An aromatic tryptophan near the end of a helix is the most distinctive residue of this site. The target is a bacterial polymerase nucleotidyl transferase domain-containing protein, and the binder is a helical minibinder of 76 residues. All structures and outcomes here are computed predictions, not laboratory measurements.

Target: MSVRVGFTKFRQQMLEQELKGIEDMLPNLGVEQVILTGDMVSGDYSPDSRIDLIVVHKTDLCFGRRADFFSWHLDSIVAVDTQVYTPEEFETCRESLPALKMACETGRVIFNA

Starting binder: QRRRILKKLFKFLKAIYLFLRKIFKEKIRRLRRSGGSPSEVRRLRRIAKKVFQVLDKMMDSVGNEGADDDEFFEIQ

This is the structural model for those sequences.
Amino acid sequence: MSVRVGFTKFRQQMLEQELKGIEDMLPNLGVEQVILTGDMVSGDYSPDSRIDLIVVHKTDLCFGRRADFFSWHLDSIVAVDTQVYTPEEFETCRESLPALKMACETGRVIFNA
Amino acid sequence: QRRRILKKLFKFLKAIYLFLRKIFKEKIRRLRRSGGSPSEVRRLRRIAKKVFQVLDKMMDSVGNEGADDDEFFEIQ
Repeated sequence: MSVRVGFTKFRQQMLEQELKGIEDMLPNLGVEQVILTGDMVSGDYSPDSRIDLIVVHKTDLCFGRRADFFSWHLDSIVAVDTQVYTPEEFETCRESLPALKMACETGRVIFNA
Repeated sequence: QRRRILKKLFKFLKAIYLFLRKIFKEKIRRLRRSGGSPSEVRRLRRIAKKVFQVLDKMMDSVGNEGADDDEFFEIQ
């Protein structure tokens, strides 16, 4: 019998539960918009699948320091990547930055302020 | 025989996963309530990330041989 390479339904269920918990917290975070991207939107799950979030948020922090805000406030403990852009960055770079272009073309908006 | 053992191991790993997830989430909530720092939360999340990476790999390995077909999405 050949060895299967794949992805358990349990892992998909855990990712979906983590996303639900994040969604419940978003109204309390003071962010402008959150867009889900990646495998959870396309449905093409793999062992490397994660929760991929684009967050639009007013902040004076440099790009590399912004994720700490979500680290503090989210209950999620597994498989979450967050990229945070200011409203100005989101609007000016949405056609030039691959992550923002992807989010605008194929993402699912899961929160609007 | 081997497949039966692997199915039991897979169910056991799921139980451990759910237990540890609950424990880590409660520890993070306690740190926030007690005035813990963002760095303490980041450290705890880093530990949790490593723990769950190991569990995910174990469950995928056991699932490759032991999970029922309807519990496993095969990648081609």

At the start, the binder's first helix lies against target F10, M14 and E18. Its second runs from target W72 past I77 to R11, and its tail follows target R4 to K9. Changes always refer to the binder, and the starting design is the first running best.

## Round 1

Relative to the running best, K25H/G36A/D70E is predicted to make a far poorer binder. Binder K25 forms a salt bridge with target E18 and rests against target I77, while binder G36 and D70 only graze the surface. The variant has no reliable placement. A mostly neutral histidine may fail to replace the lysine's charge, though the three changes cannot be separated.

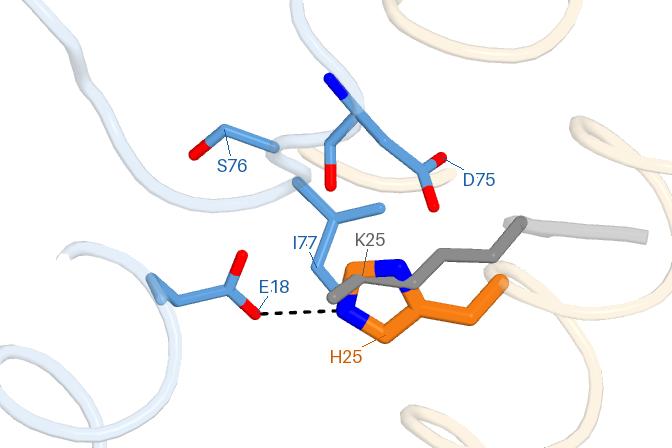
K25H near target E18 and I77, with the old side chain gray, the new one orange and target residues blue. Each close-up shows one of several predicted models, with close polar atoms joined by dashes; the text follows the consensus of the predictions, so the two can differ.

## Round 2

The R32L/D56Y/M59S mutant should bind far less avidly than the running best. Binder R32 hydrogen-bonds to the backbone of target W72 and L74 and pairs with target D75, none of which leucine's side chain can do. The other changes remove an acid facing target R11 and shorten a side chain touching target F10. No dependable pose emerges to tell these effects apart.

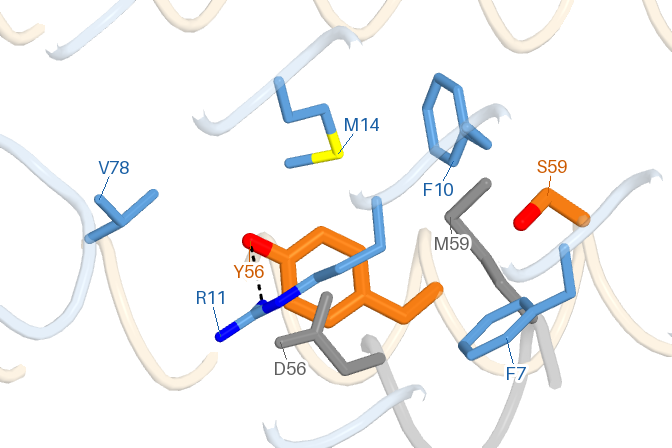
D56Y/M59S near target F10 and R11.

## Round 3

If we introduce E71D, we expect steady binding. Binder E71 makes a backbone-to-backbone hydrogen bond with target K9, whereas the aspartate has no lasting contact. The bond from binder A67 to target R4 also goes, so both seem dispensable. The starting design stays.

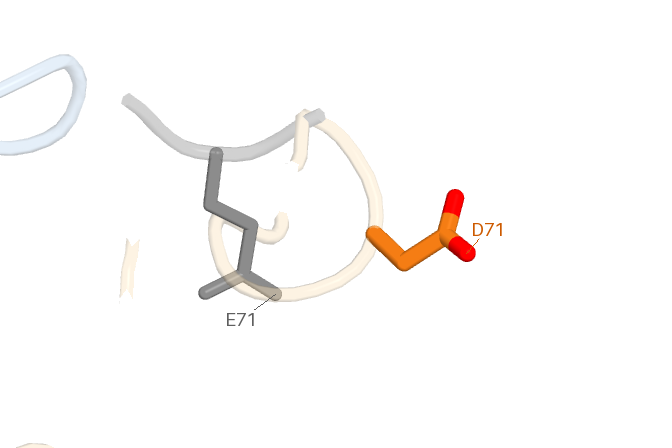
E71D, with the old binder laid onto the new pose and no target residue close enough to draw.

## Round 4

Following I75E, the target is predicted to be bound worse than by the running best. Binder I75 lies against target G6 and P47, and its backbone bonds to target V5. The variant cannot be placed with confidence, plausibly because a charge is unwelcome on this nonpolar patch.

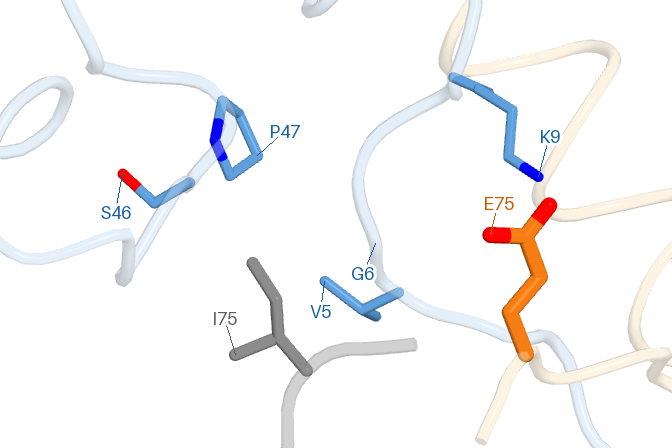
I75E laid onto the earlier pose, near target V5, G6 and P47.

## Round 5

The predicted effect of G36A/R45K/D60H/N64K on binding is negative. Binder K45 keeps the arginine's hydrogen bonds to the backbone of target S71, L74 and S76, but loses its other contacts with S71. Binder H60 leaves target R11 for F7 and P47, and binder A36 still only brushes target W72. Binder K64 loses the asparagine's bonds to target R4 and G6, and the pose shifts. That loss may release the tail, but no change is isolated.

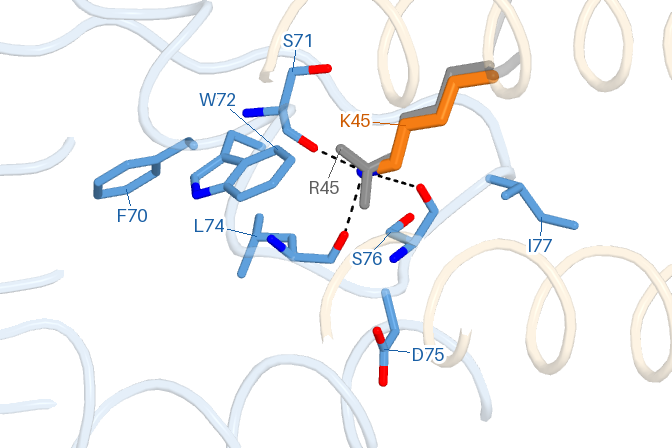
R45K near target S71, L74 and S76.

## Round 6

With R42N/K49H/D60H/E74T, predicted binding improves, and all four changes are carried forward. Binder K49 sat near the like charge of target R50. The histidine instead hydrogen-bonds to the backbone of target S76 and nestles against target I77, V78 and A79. Binder H60 again trades a salt bridge with target R11 for contact with F7 and P47.

Binder N42 gives up a salt bridge with target D68, and binder T74 makes no steady contact. The pose shifts, bringing binder R45 to target W72 and D75. Relief of repulsion and better nonpolar contact are plausible causes, but the credit belongs to the set.

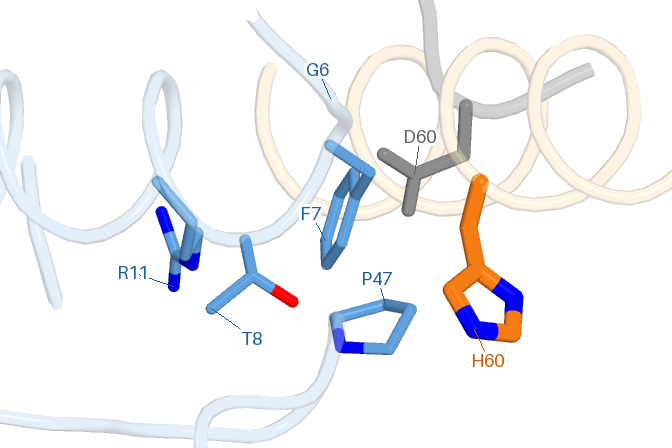
D60H near target F7, R11 and P47.

## Round 7

Relative to the running best, R45K is predicted to make a better binder, and it is kept. The arginine bonds to the backbone of target S71 and W72 and pairs with D75. Lysine preserves this, adds the backbone of target L74 and lies against D75, as binder I28 and R32 now do too. Its compact ammonium group probably fits well among the carbonyls exposed at the helix end. The same change was in the unsuccessful set of round 5, so a set's outcome need not describe each member.

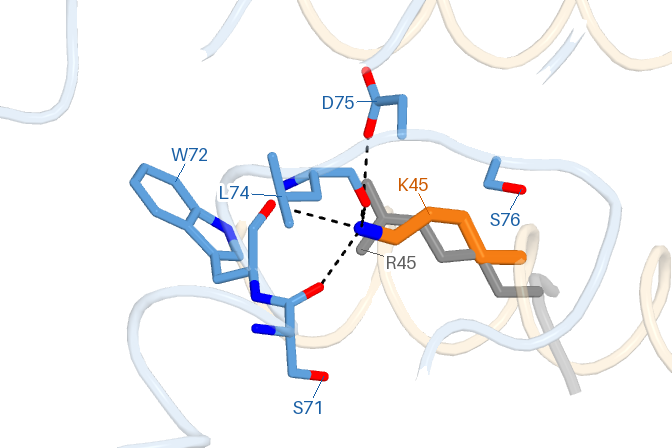
R45K near target S71, W72, L74 and D75.

## Round 8

The K57R mutant should bind about as well as the running best, and it is not kept. Both side chains touch target P47, and arginine adds a salt bridge with target D48. An exposed ion pair competes with water, which may explain the lack of gain.

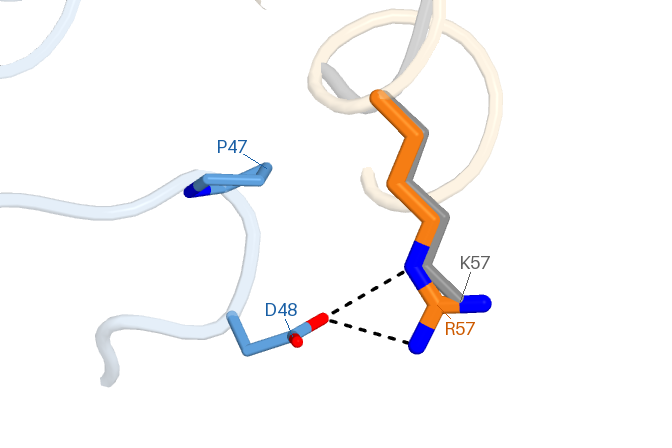
K57R near target P47 and D48.

## Round 9

If we introduce Y17F/R21M/K45M/A48M, we expect much looser binding, and the variant finds no convincing pose. Methionine cannot reproduce the bonds of binder R21 to target Q17 and E18, or those of binder K45 around target D75. Binder Y17, against target F10 and M14, loses only its hydroxyl, while binder A48 grows beside target I77. Lost charges and crowding are both candidate explanations.

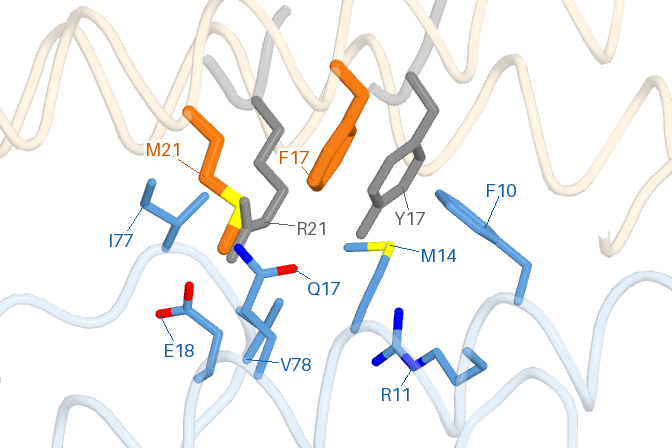
R21M/Y17F near target F10, M14, Q17 and E18.

## Round 10

Following K25D/A48L/G66A, the target should be bound far worse than by the running best. An acid replaces binder K25, the partner of target E18, and probably repels it. Leucine may also be too large where binder A48 meets target I77, while binder G66 has no regular contact to lose. Without a trustworthy pose, these remain inferences.

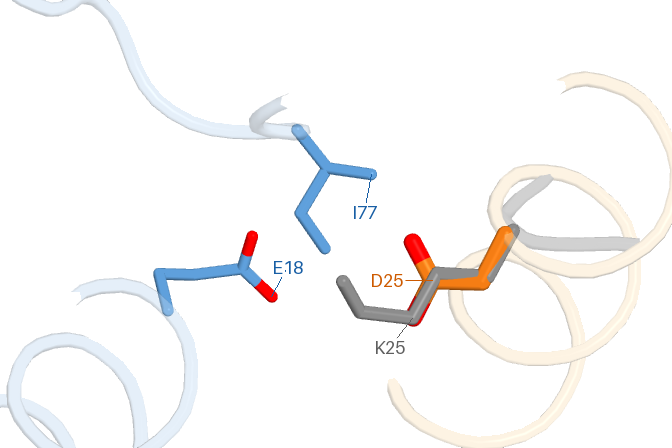
K25D laid onto the earlier pose, near target E18 and I77.

## Round 11

The predicted effect of M59R on binding is strongly negative. Binder M59 rests on the ring of target F10, and this change alone leaves the binder without a settled position. Arginine probably brings too much bulk and charge to a hydrophobic patch on an already basic helix.

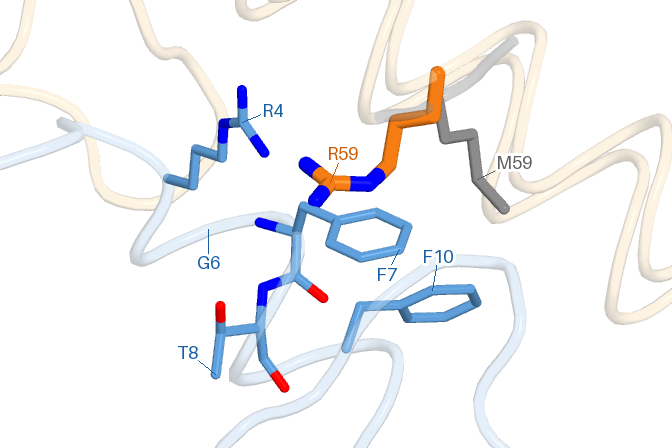
M59R laid onto the earlier pose, near target F7 and F10.

## Round 12

With A67L, predicted binding holds steady. The alanine skims target V3 and the leucine skims target R4, so the extra bulk seems to find nothing to fill. The running best stands.

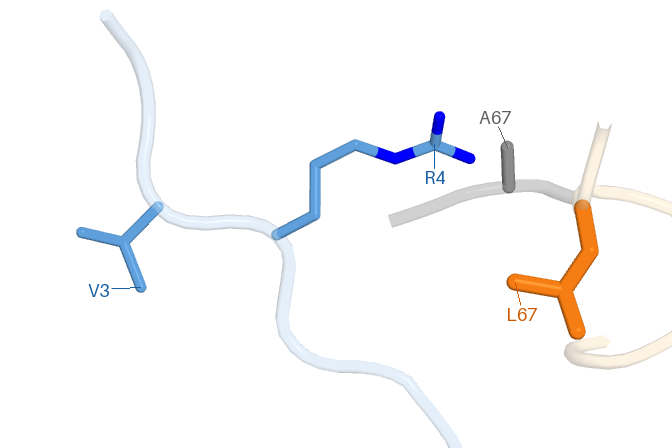
A67L near target V3 and R4.

## Round 13

Relative to the running best, K25M/R32Y/E71Q is predicted to make a far poorer binder, whose placement is uncertain. Binder E71 has no stable contact by now. The likelier cause is the removal of binder K25 and R32, the positive partners of target E18 and D75.

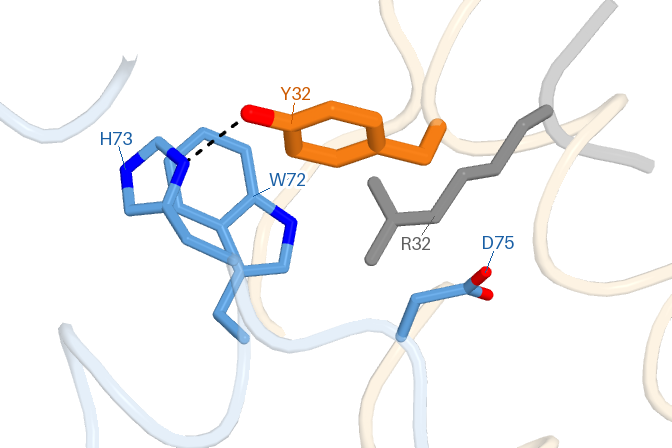
R32Y near target W72 and D75.

## Round 14

The F10L/Y17I/F52N/D68E mutant should bind far less avidly than the running best, and it yields no reliable pose. Three binder rings disappear: F10 from target G6 and F7, Y17 from target F10 and M14, and F52 from target I77. Binder D68 has no steady contact. The smaller replacements probably leave hydrophobic surface uncovered, though no single ring can be blamed.

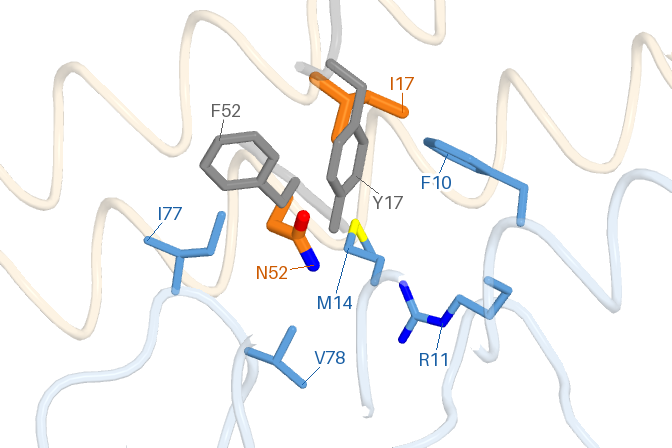
Y17I/F52N near target F10, M14 and I77.

## Round 15

If we introduce N64Q, we expect unchanged binding. In the current pose, binder N64 no longer holds the target, and the longer glutamine only grazes target R4. Little seems at stake here, and the change is dropped.

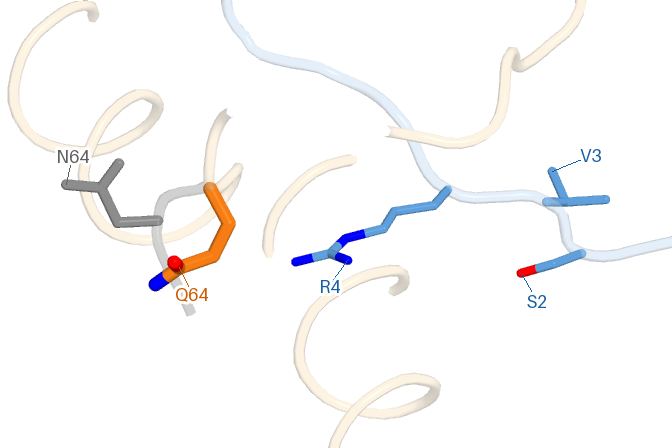
N64Q near target V3 and R4.

## Round 16

Following R32Q/N42R/M59S, the target is predicted to be bound far worse than by the running best. Binder Q32 keeps the hydrogen bond to the backbone of target W72 but loses the salt bridge with D75. Binder R42, like the asparagine, hardly reaches target S71, and binder S59 still meets target F10 with a much smaller side chain. The pose shifts, and binder L18 leaves that ring. Although binder R29 picks up target D75, the lost charge and thinner cover may both matter.

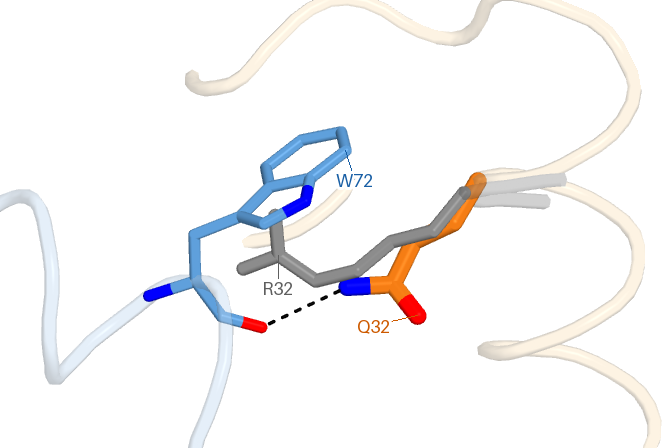
R32Q near target W72, with the old binder laid onto the new pose.

## Round 17

The predicted effect of R32K/D56A/I75L on binding is positive, and all three changes are kept. Binder K32 retains the backbone bond to target W72 and the salt bridge with D75, and also lies against the tryptophan. Binder A56 still touches target R11 and P47 despite losing the salt bridge with R11. Binder position 75 has no steady contact before or after. Elsewhere, binder K25 regains target I77, while binder R21 loses its bond to target Q17. The contacts do not single out a cause.

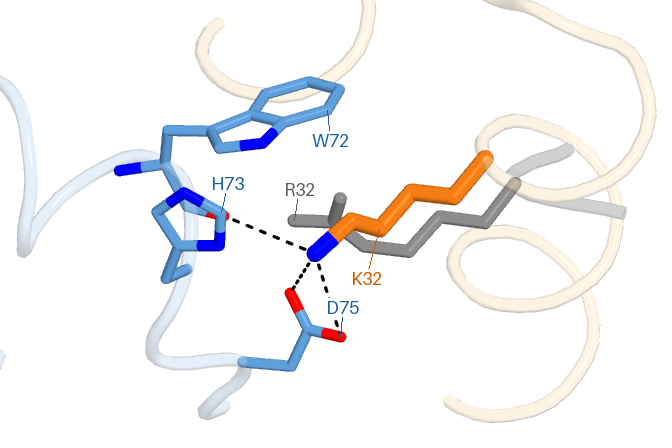
R32K near target W72 and D75.

## What the target wants

The best design overall comes from round 17. It has a confidently modelled interface and is predicted to bind far better than the start.

Final binder: QRRRILKKLFKFLKAIYLFLRKIFKEKIRRLKRSGGSPSEVNRLKRIAHKVFQVLAKMMHSVGNEGADDDEFFTLQ

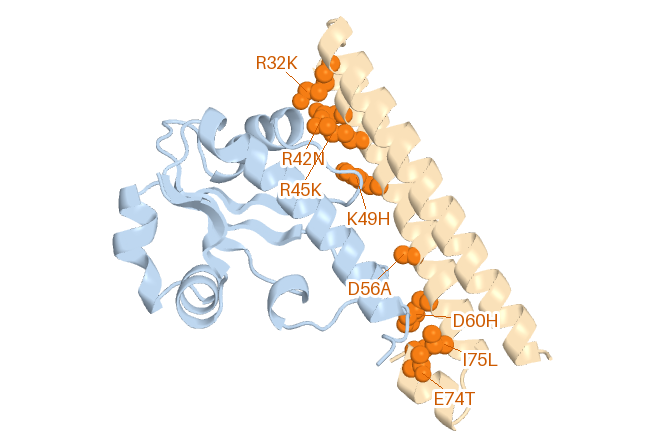
The final complex, with the target pale blue, the binder pale orange and side chains that differ from the start as orange spheres.

The predictions favor positive side chains at binder positions 32 and 45, facing target D75 and the backbone around W72, with the clearest evidence for lysine at 45. They also favor keeping binder R21 and K25 opposite target E18.

Nonpolar contact carries much of the rest. Binder Y17, L18 and M59 cover target F10, binder F10 and H60 meet target F7, and binder P38 and V41 touch target W72. Around target I77, the favored design has a small A48, an aromatic F52 and a histidine at binder position 49.

The predictions argue against arginine at binder position 59. From combined changes, they also warn against removing the positive partners of target E18 and D75, enlarging binder A48 or stripping the binder's aromatic rings. Conservative changes at binder positions 57, 64, 67 and 71 are expected to offer little.